Target: cell division protein FtsJ from Paenibacillaceae

Target sequence: MTNTENKPKIHLYMDDWRPCPEGFALARTGEECLTLLRDCEVGILSLDHEMGPDEPSGSEVAARIVANGTFPKEIYLHTSSEYGRRSMYEILYAGKPEHVILHRDSMPEDVRRRAAAEQSQS

Starting nanobody, numbered sequentially along the chain: QVQLVESGGGSVQAGGSLRLSCAASGTTPSLLSMGWFRQAPGKEREGVAALSTYNGKTYYADSVKGRFTVSLDNAKNTVYLQMNSLKPEDTALYYCAAAPFLLRSWNDPDEYDYWGQGTQVTVSA

Structure prediction before any mutation:
């Protein structure tokens, strides 16, 4: 009845092959990522660029985040592609609200540990 | 380290009710999908019910629709299975399962990453 007002609060990791970090939900495709951004309160989002042939890339997901206005609170980019990193960063930077924190790099280990600890405290 | 712990199993006469609980504890990923499976002796594990935590959508096997209800208590990180109008064919070991991602098939056990040890439900004629 009021389920939508109590959206789950999650951290989200978008990747098609890497293991999901502890404390994170996993989006294995761009469409899963966009669905979860729409339907959940997302704290940390970590994006990969390369999502497989026929799947939206991280840059396409970034463009959709901007178009939909469905931002998490904080964004990291964990791609090995320098082109993909730059592309995602430029799209998100140009389109993000002021309060959304955007990082150029992947999550540092202390951030991963804090996210894991945060989610286990319920 | 994720732990799923089932409770609430037991013996009951046909027509009775039981409520199973599955509590997620320890350091847990965000569990987007949770479900219940069962396995009777000599049979394959089968999906009973599942729930998507992010939108509250529920799924049920045809054999339990109208009798079983799956629900989530977010505050306790606990999923319940309310089992009413129990039948002898519901006798099985019941397992809780969970995944940190959206499922393509709610009733495919290979889709779930985390499993409990099971709780026995026995329904006498």
């Amino acid at each position: 009845m009021t389920n939508t007002e109590n959206k789950p609060k999650i951290h989200l990791y978008m990747d098609d092959w890497r293991p999901c970090p502890e404390g994170f939900a996993l989006a294995r495709t761009g469409e899963e990522c966009l669905t979860l951004l729409r339907d959940c309160e997302v704290g940390i989002l970590s994006l990969d660029h390369e999502m497989g042939p026929d799947e939206p890339s991280g840059s396409e997901v970034a463009a959709r985040i901007v178009a939909n206005g469905t931002f998490p609170k904080e964004i990291y980019l964990h791609t090995s592609s320098e082109y993909g990193r730059r592309s995602m960063y430029e799209i998100l930077y140009a389109g993000k609200p002021e309060h959304v924190i955007l990082h150029r790099d992947s999550m540092p280990e202390d951030v991963r540990r804090r996210a894991a600890a945060e989610q286990s405290q319920s | 380290q994720v732990q799923l712990v089932e409770s609430g199993g037991g013996s009951v006469q046909a027509g009775g009710s039981l409520r199973l609980s599955c509590a997620a504890s320890g350091t847990t990923p965000s569990l987007l999908s949770m479900g219940w499976f069962r396995q009777a002796p000599g049979k394959e594990r089968e999906g009973v019910a599942a729930l998507s935590t992010y939108n509250g959508k529920t799924y049920y096997a045809d054999s339990v629709k109208g009798r079983f209800t799956v629900s989530l208590d977010n505050a306790k990180n606990t999923v319940y299975l309310q089992m009413n109008s129990l039948k002898p064919e519901d006798t099985a070991l019941y397992y809780c399962a969970a995944a940190p991602f959206l499922l393509r098939s709610w009733n495919d056990p290979d889709e779930y990453d985390y499993w409990g040890q099971g709780t026995q439900v026995t329904v006498s004629a």

All structures and outcomes here are computed predictions, not laboratory measurements.

## Variant 1: p.Thr28Leu

Binder Thr28, in CDR1, only grazes target Glu22, Gly23, Gln119 and Ser120. With p.Thr28Leu, predicted affinity rises, and the variant becomes the reference, the design on which further replacements are made. The leucine has no lasting contact with the target, so the contacts do not explain the gain.

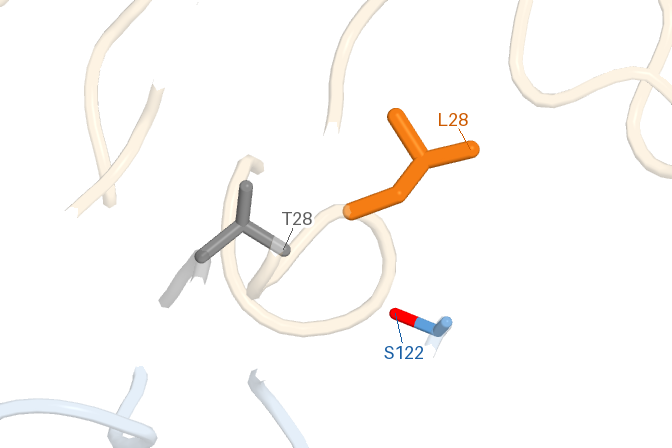
The p.Thr28Leu site with the old binder laid onto the new pose, showing the old side chain in gray, the new one in orange and target Ser122 in blue. Throughout, dashed lines are the polar contacts of just the one model drawn; a bond that most other predictions lack is treated as absent in the text.

## Variant 2: p.Phe101Trp

The replacement p.Phe101Trp enlarges a CDR3 ring that lies against target Leu26 and Arg28. It is predicted to be harmless but brings no gain, and is not kept. Tryptophan touches the same residues, suggesting that extra aromatic surface adds little here.

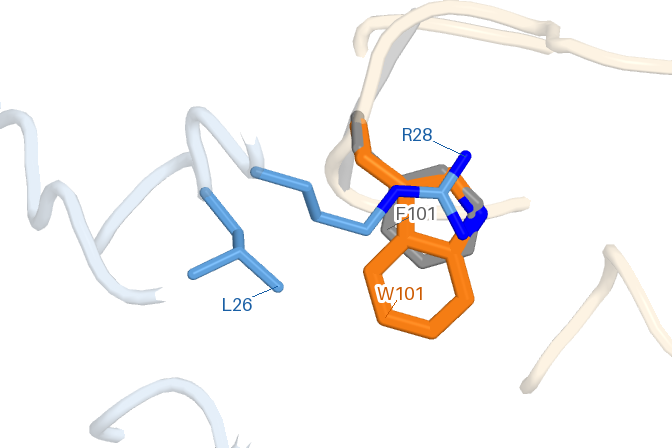
The p.Phe101Trp site with target Leu26 and Arg28.

## Variant 3: p.Leu28Phe + p.Ser30Thr

In CDR1, Leu28 has no stable partner and Ser30 rests on target Ala25. The variant p.Leu28Phe + p.Ser30Thr scores above the reference and takes its place.

The Phe28 backbone hydrogen-bonds to the backbone of target Gly23 and to Gln119, which Phe28 also packs against. Thr30 keeps the Ala25 contact and pairs its backbone with that of target Phe24. Binder Pro29 now reaches target Cys20 and binder Leu102 reaches Thr35, while binder Arg104 leaves target Arg28. Threonine's preference for an extended backbone may help align the loop, but neither replacement is tested alone.

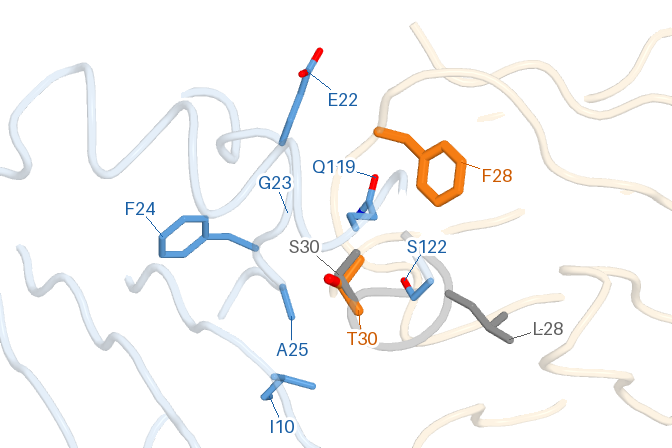
The p.Leu28Phe + p.Ser30Thr sites with target residues including Gly23, Phe24, Ala25 and Gln119.

## Variant 4: p.Glu111Gln

Glu111 in CDR3 forms a salt bridge with target Arg28, and p.Glu111Gln removes its charge while preserving its size. Predicted affinity holds about level, so the reference stands. Gln111 makes no steady target contact, while binder Thr30 gains a hydrogen bond to target Gln119. The salt bridge may be worth little, or the new bond may offset its loss.

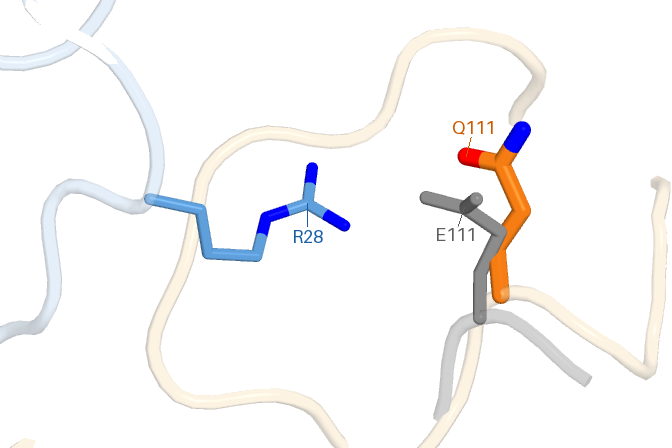
The p.Glu111Gln site with target Arg28.

## Variant 5: p.Tyr54Arg + p.Leu102Phe

Tyr54 in CDR2 touches target Leu36, Asp39 and Cys40. Leu102 in CDR3 sits on the target helix at Glu32, Thr35 and Leu36, and its backbone hydrogen-bonds to Arg28. With p.Tyr54Arg + p.Leu102Phe, predicted affinity falls sharply, and both are dropped. The binder can no longer be placed reliably on the target. A rigid ring may crowd the helix, or arginine may cover Leu36 poorly, but the effects cannot be separated.

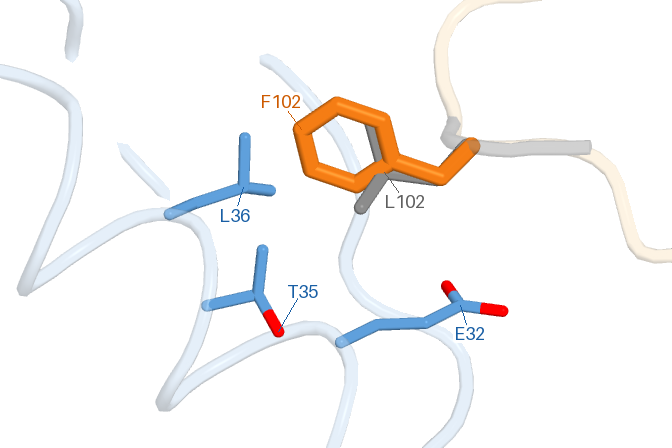
The p.Leu102Phe site, laid onto the earlier design's pose, with target Glu32, Thr35 and Leu36.

## Variant 6: p.Pro29Phe + p.Leu102Met

The pair p.Pro29Phe + p.Leu102Met changes the CDR1 proline lying on target Cys20 and the CDR3 leucine on the target helix. This variant is expected to be a weaker binder and is set aside.

Met102 preserves the leucine's contacts. Phe29 touches target Gln119 instead of Cys20, and binder Phe28 loses its hold on Gly23 and Gln119, although binder Thr30 and Thr27 respectively pick up contacts with them. The rearranged CDR1 points to the loss of proline as the likelier cause, without proving it.

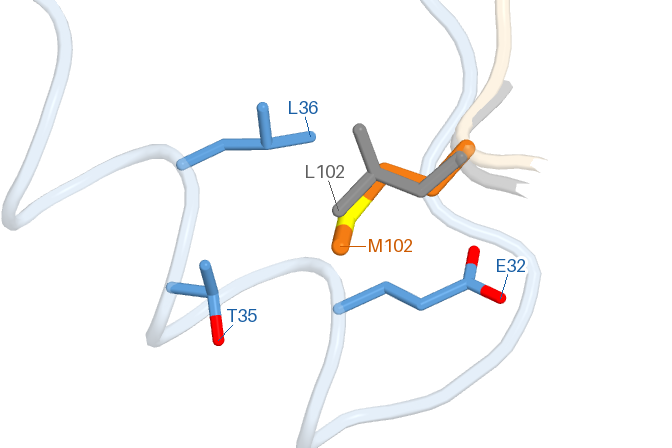
The p.Leu102Met site with target Glu32, Thr35 and Leu36.

## Variant 7: p.Glu111Trp

Here p.Glu111Trp puts a large ring in place of the CDR3 glutamate paired with target Arg28. The variant scores far below the reference and is discarded. Trp111 finds no stable partner, and binder Leu102 loses its backbone hydrogen bond to Arg28. Since glutamine is tolerated here, bulk that disturbs CDR3 is a likelier explanation than the missing charge.

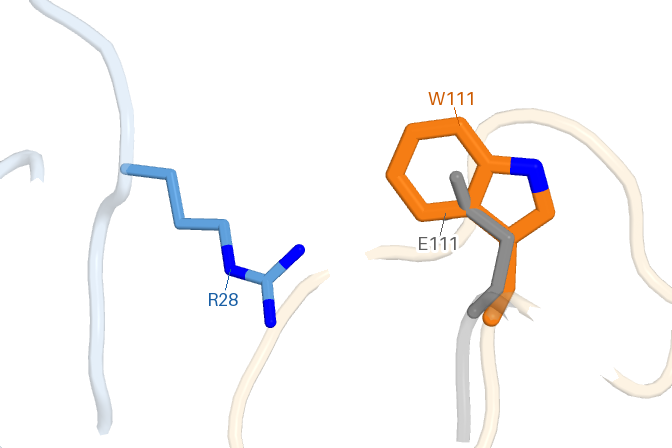
The p.Glu111Trp site with target Arg28.

## Variant 8: p.Phe28Thr + p.Leu102Ala

Binder Phe28 engages target Gly23 and Gln119, while binder Leu102 covers Glu32, Thr35 and Leu36 and bonds to Arg28. Shrinking both through p.Phe28Thr + p.Leu102Ala is predicted to be very harmful, and the reference stays. No dependable binding pose emerges. Alanine is probably too short to cover the helix, though the return to Thr28 may also contribute.

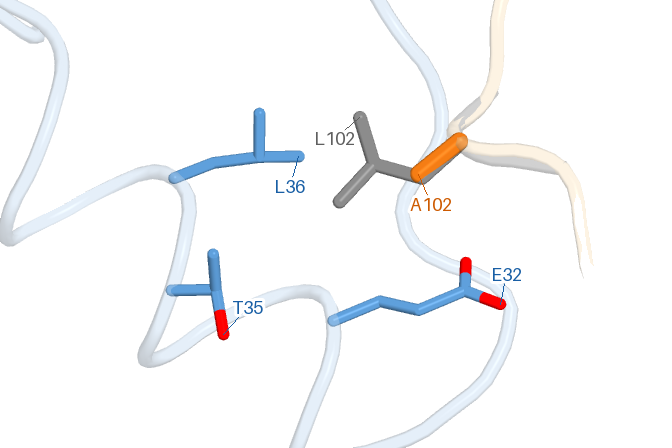
The p.Leu102Ala site with target Glu32, Thr35 and Leu36.

## Variant 9: p.Tyr54Asn + p.Phe101Ile

The pair p.Tyr54Asn + p.Phe101Ile removes the CDR2 ring on target Leu36, Asp39 and Cys40 and the CDR3 ring on target Leu26 and Arg28. Predicted affinity falls, and neither replacement is kept.

Asn54 retains Leu36 and hydrogen-bonds to Asp39 but misses Cys40, while Ile101 touches only Leu26. Binder Leu102 and Glu111 also lose their bonds to target Arg28, and binder Phe28 its bond to Gln119. The broad retreat from Arg28 may explain the result, though neither replacement can be blamed alone.

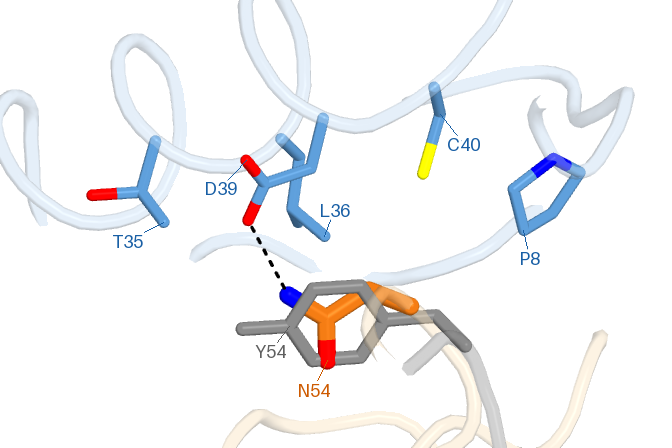
The p.Tyr54Asn site with target Pro8, Thr35, Leu36, Asp39 and Cys40.

## Variant 10: p.Thr27Ile

Thr27 in CDR1 rests against target Glu22 and hydrogen-bonds to it. The variant p.Thr27Ile scores about level with the reference and is not carried forward. Isoleucine keeps the packing without the hydrogen bond, which therefore seems dispensable.

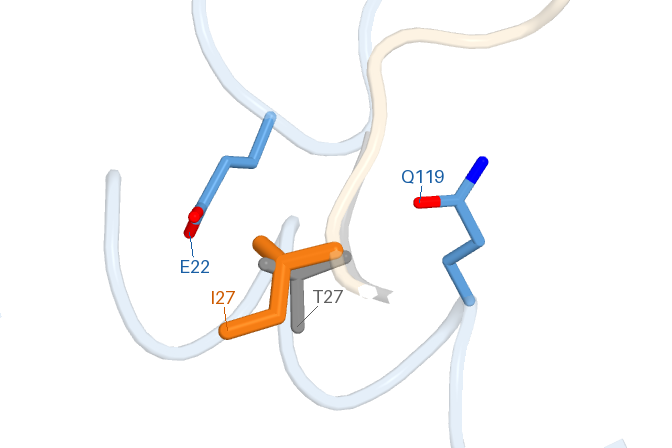
The p.Thr27Ile site with target Glu22 and Gln119.

## Variant 11: p.Tyr54His

With p.Tyr54His, a smaller, more polar ring takes the CDR2 position facing target Leu36, Asp39 and Cys40. The replacement is predicted to be helpful and joins the reference. His54 gives up Cys40 but still lies on Leu36 and Asp39, and now hydrogen-bonds to the aspartate. The hydrogen bond to target Gln119 passes from binder Phe28 to Thr30. Histidine may suit this partly nonpolar, partly acidic patch by combining a compact ring with a hydrogen-bond donor.

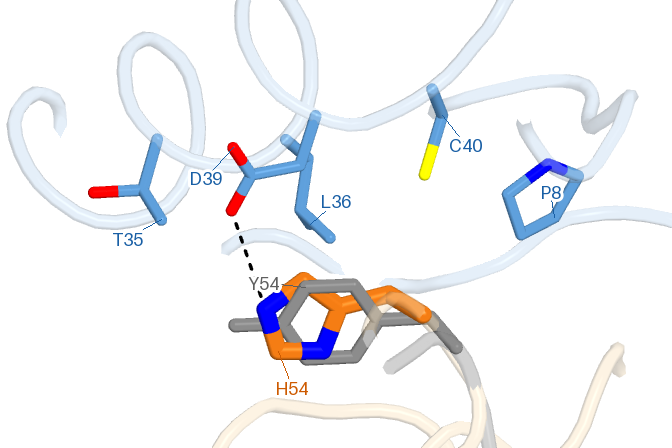
The p.Tyr54His site with target Pro8, Thr35, Leu36, Asp39 and Cys40.

## Variant 12: p.His54Tyr + p.Phe101Arg

Binder His54 engages target Leu36 and Asp39, and binder Phe101 lies on Leu26 and Arg28. The variant p.His54Tyr + p.Phe101Arg scores below the reference, which is retained.

Tyr54 touches target Pro8, Asp39 and Cys40 without a hydrogen bond. Arg101 keeps only Leu26, and binder Leu102 loses its backbone bond to target Arg28. Repulsion between the arginines is plausible, but undoing the histidine could account for the drop by itself.

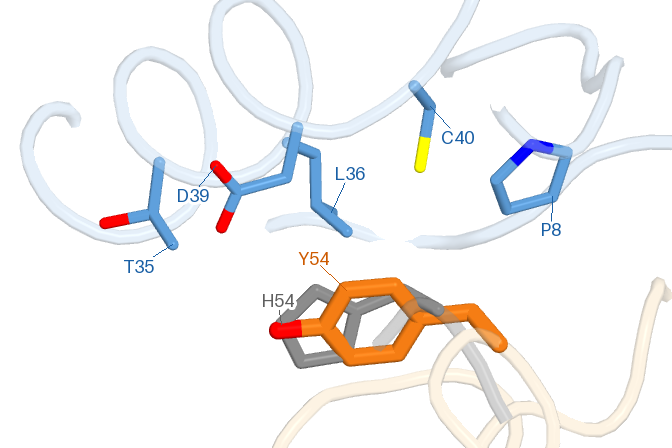
The p.His54Tyr site with target Pro8, Thr35, Leu36, Asp39 and Cys40.

## Variant 13: p.Leu32Phe

Leu32 in CDR1 spans Ala25 on a target strand and Leu36 on the helix. Carrying p.Leu32Phe, the nanobody is expected to be a much weaker binder, so leucine stays. The predicted placement becomes unreliable, which suggests that the space between strand and helix cannot take an aromatic ring.

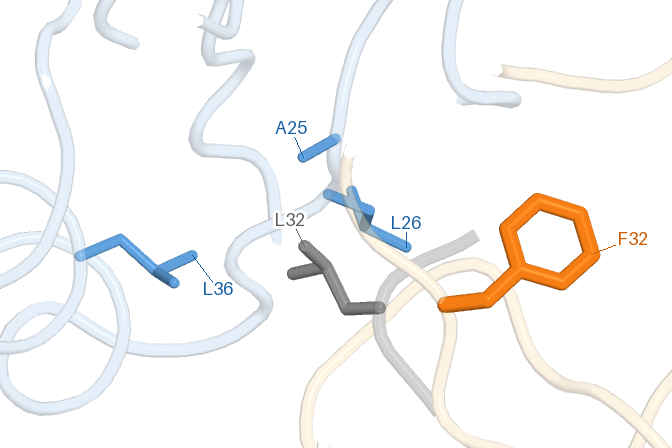
The p.Leu32Phe site with target Ala25, Leu26 and Leu36.

## Variant 14: p.Phe28Leu + p.Phe101Ala

Binder Phe28 pairs its backbone with target Gly23, and binder Phe101 contacts Leu26 and Arg28. Predicted affinity rises with p.Phe28Leu + p.Phe101Ala, and both enter the reference.

The smaller residues keep those contacts. Binder Pro100 gains target Cys20, His54 gains Cys40, and Asp113 forms a salt bridge with target Arg28. Hydrogen bonds from binder Thr30, His54 and Leu102 to target Gln119, Asp39 and Arg28, respectively, are lost. Less bulk may let the loops settle more closely, though each replacement's share is unknown.

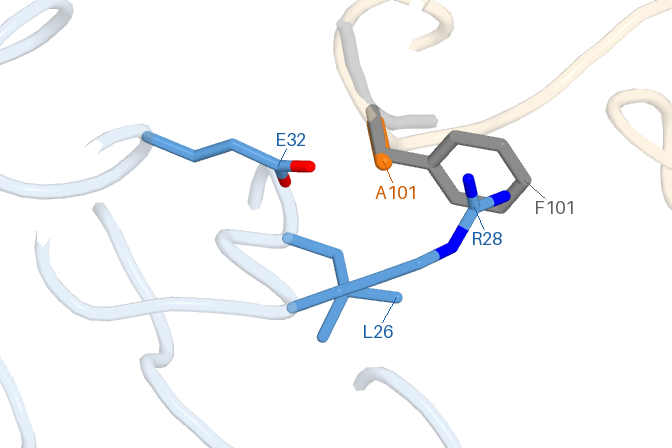
The p.Phe101Ala site with target Leu26, Arg28 and Glu32.

## Variant 15: p.Pro29Ala

The replacement p.Pro29Ala removes the CDR1 ring that rests on target Cys20. Predicted affinity falls steeply, and proline is retained. Ala29 has no steady partner. Binder His54, Ala101 and Leu102 lose target Cys40, Arg28 and Thr35, respectively, although His54 regains its bond to Asp39 and Leu102 its contact with Glu32. Such widespread shifts suggest that proline's rigidity helps seat the whole binder.

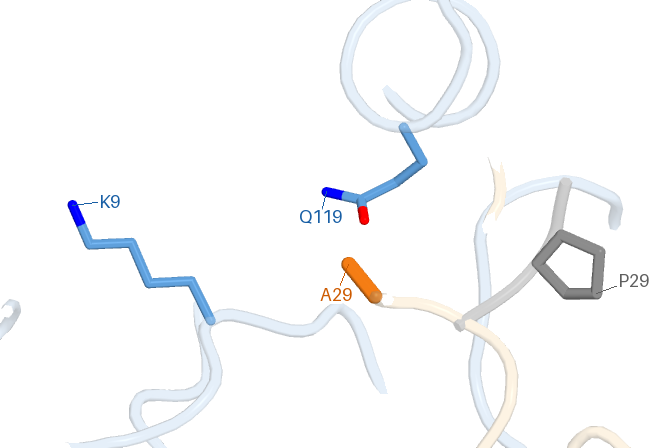
The p.Pro29Ala site, with the old binder laid onto the new pose, and target Lys9 and Gln119.

## What the predictions favor

The best design is variant 14, which carries p.Thr28Leu + p.Ser30Thr + p.Tyr54His + p.Phe101Ala. It scores far above the starting nanobody, and its interface is predicted with confidence.

Final sequence: QVQLVESGGGSVQAGGSLRLSCAASGTLPTLLSMGWFRQAPGKEREGVAALSTHNGKTYYADSVKGRFTVSLDNAKNTVYLQMNSLKPEDTALYYCAAAPALLRSWNDPDEYDYWGQGTQVTVSA

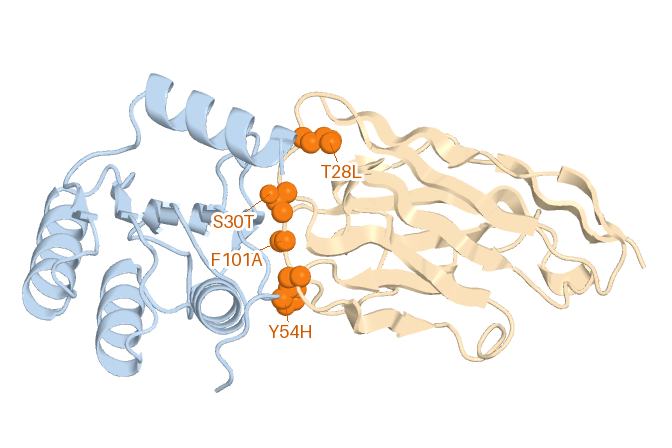
The final complex, with the target in pale blue, the binder in pale orange and side chains that differ from the start as orange spheres.

The predictions favor backbone pairing of binder positions 28, 30 and 100 with target Gly23, Phe24 and Leu26. In CDR1, that goes with leucine at 28, threonine at 30 and a rigid Pro29 against target Cys20. Around target Leu36, they favor medium-sized aliphatic side chains at binder positions 32 and 102, and histidine at 54 beside target Asp39. Binder position 101 needs no ring, and fares best when it touches both Leu26 and Arg28 of the target, with acidic CDR3 residues nearby. Overall fit appears to matter more than individual hydrogen bonds to target Glu22, Arg28, Asp39 or Gln119.

The predictions argue most clearly against alanine at binder position 29, phenylalanine at 32 and tryptophan at 111. Phenylalanine at 29, arginine or asparagine at 54, isoleucine or arginine at 101, and phenylalanine or alanine at 102 also look unfavorable, but that evidence comes only from paired replacements.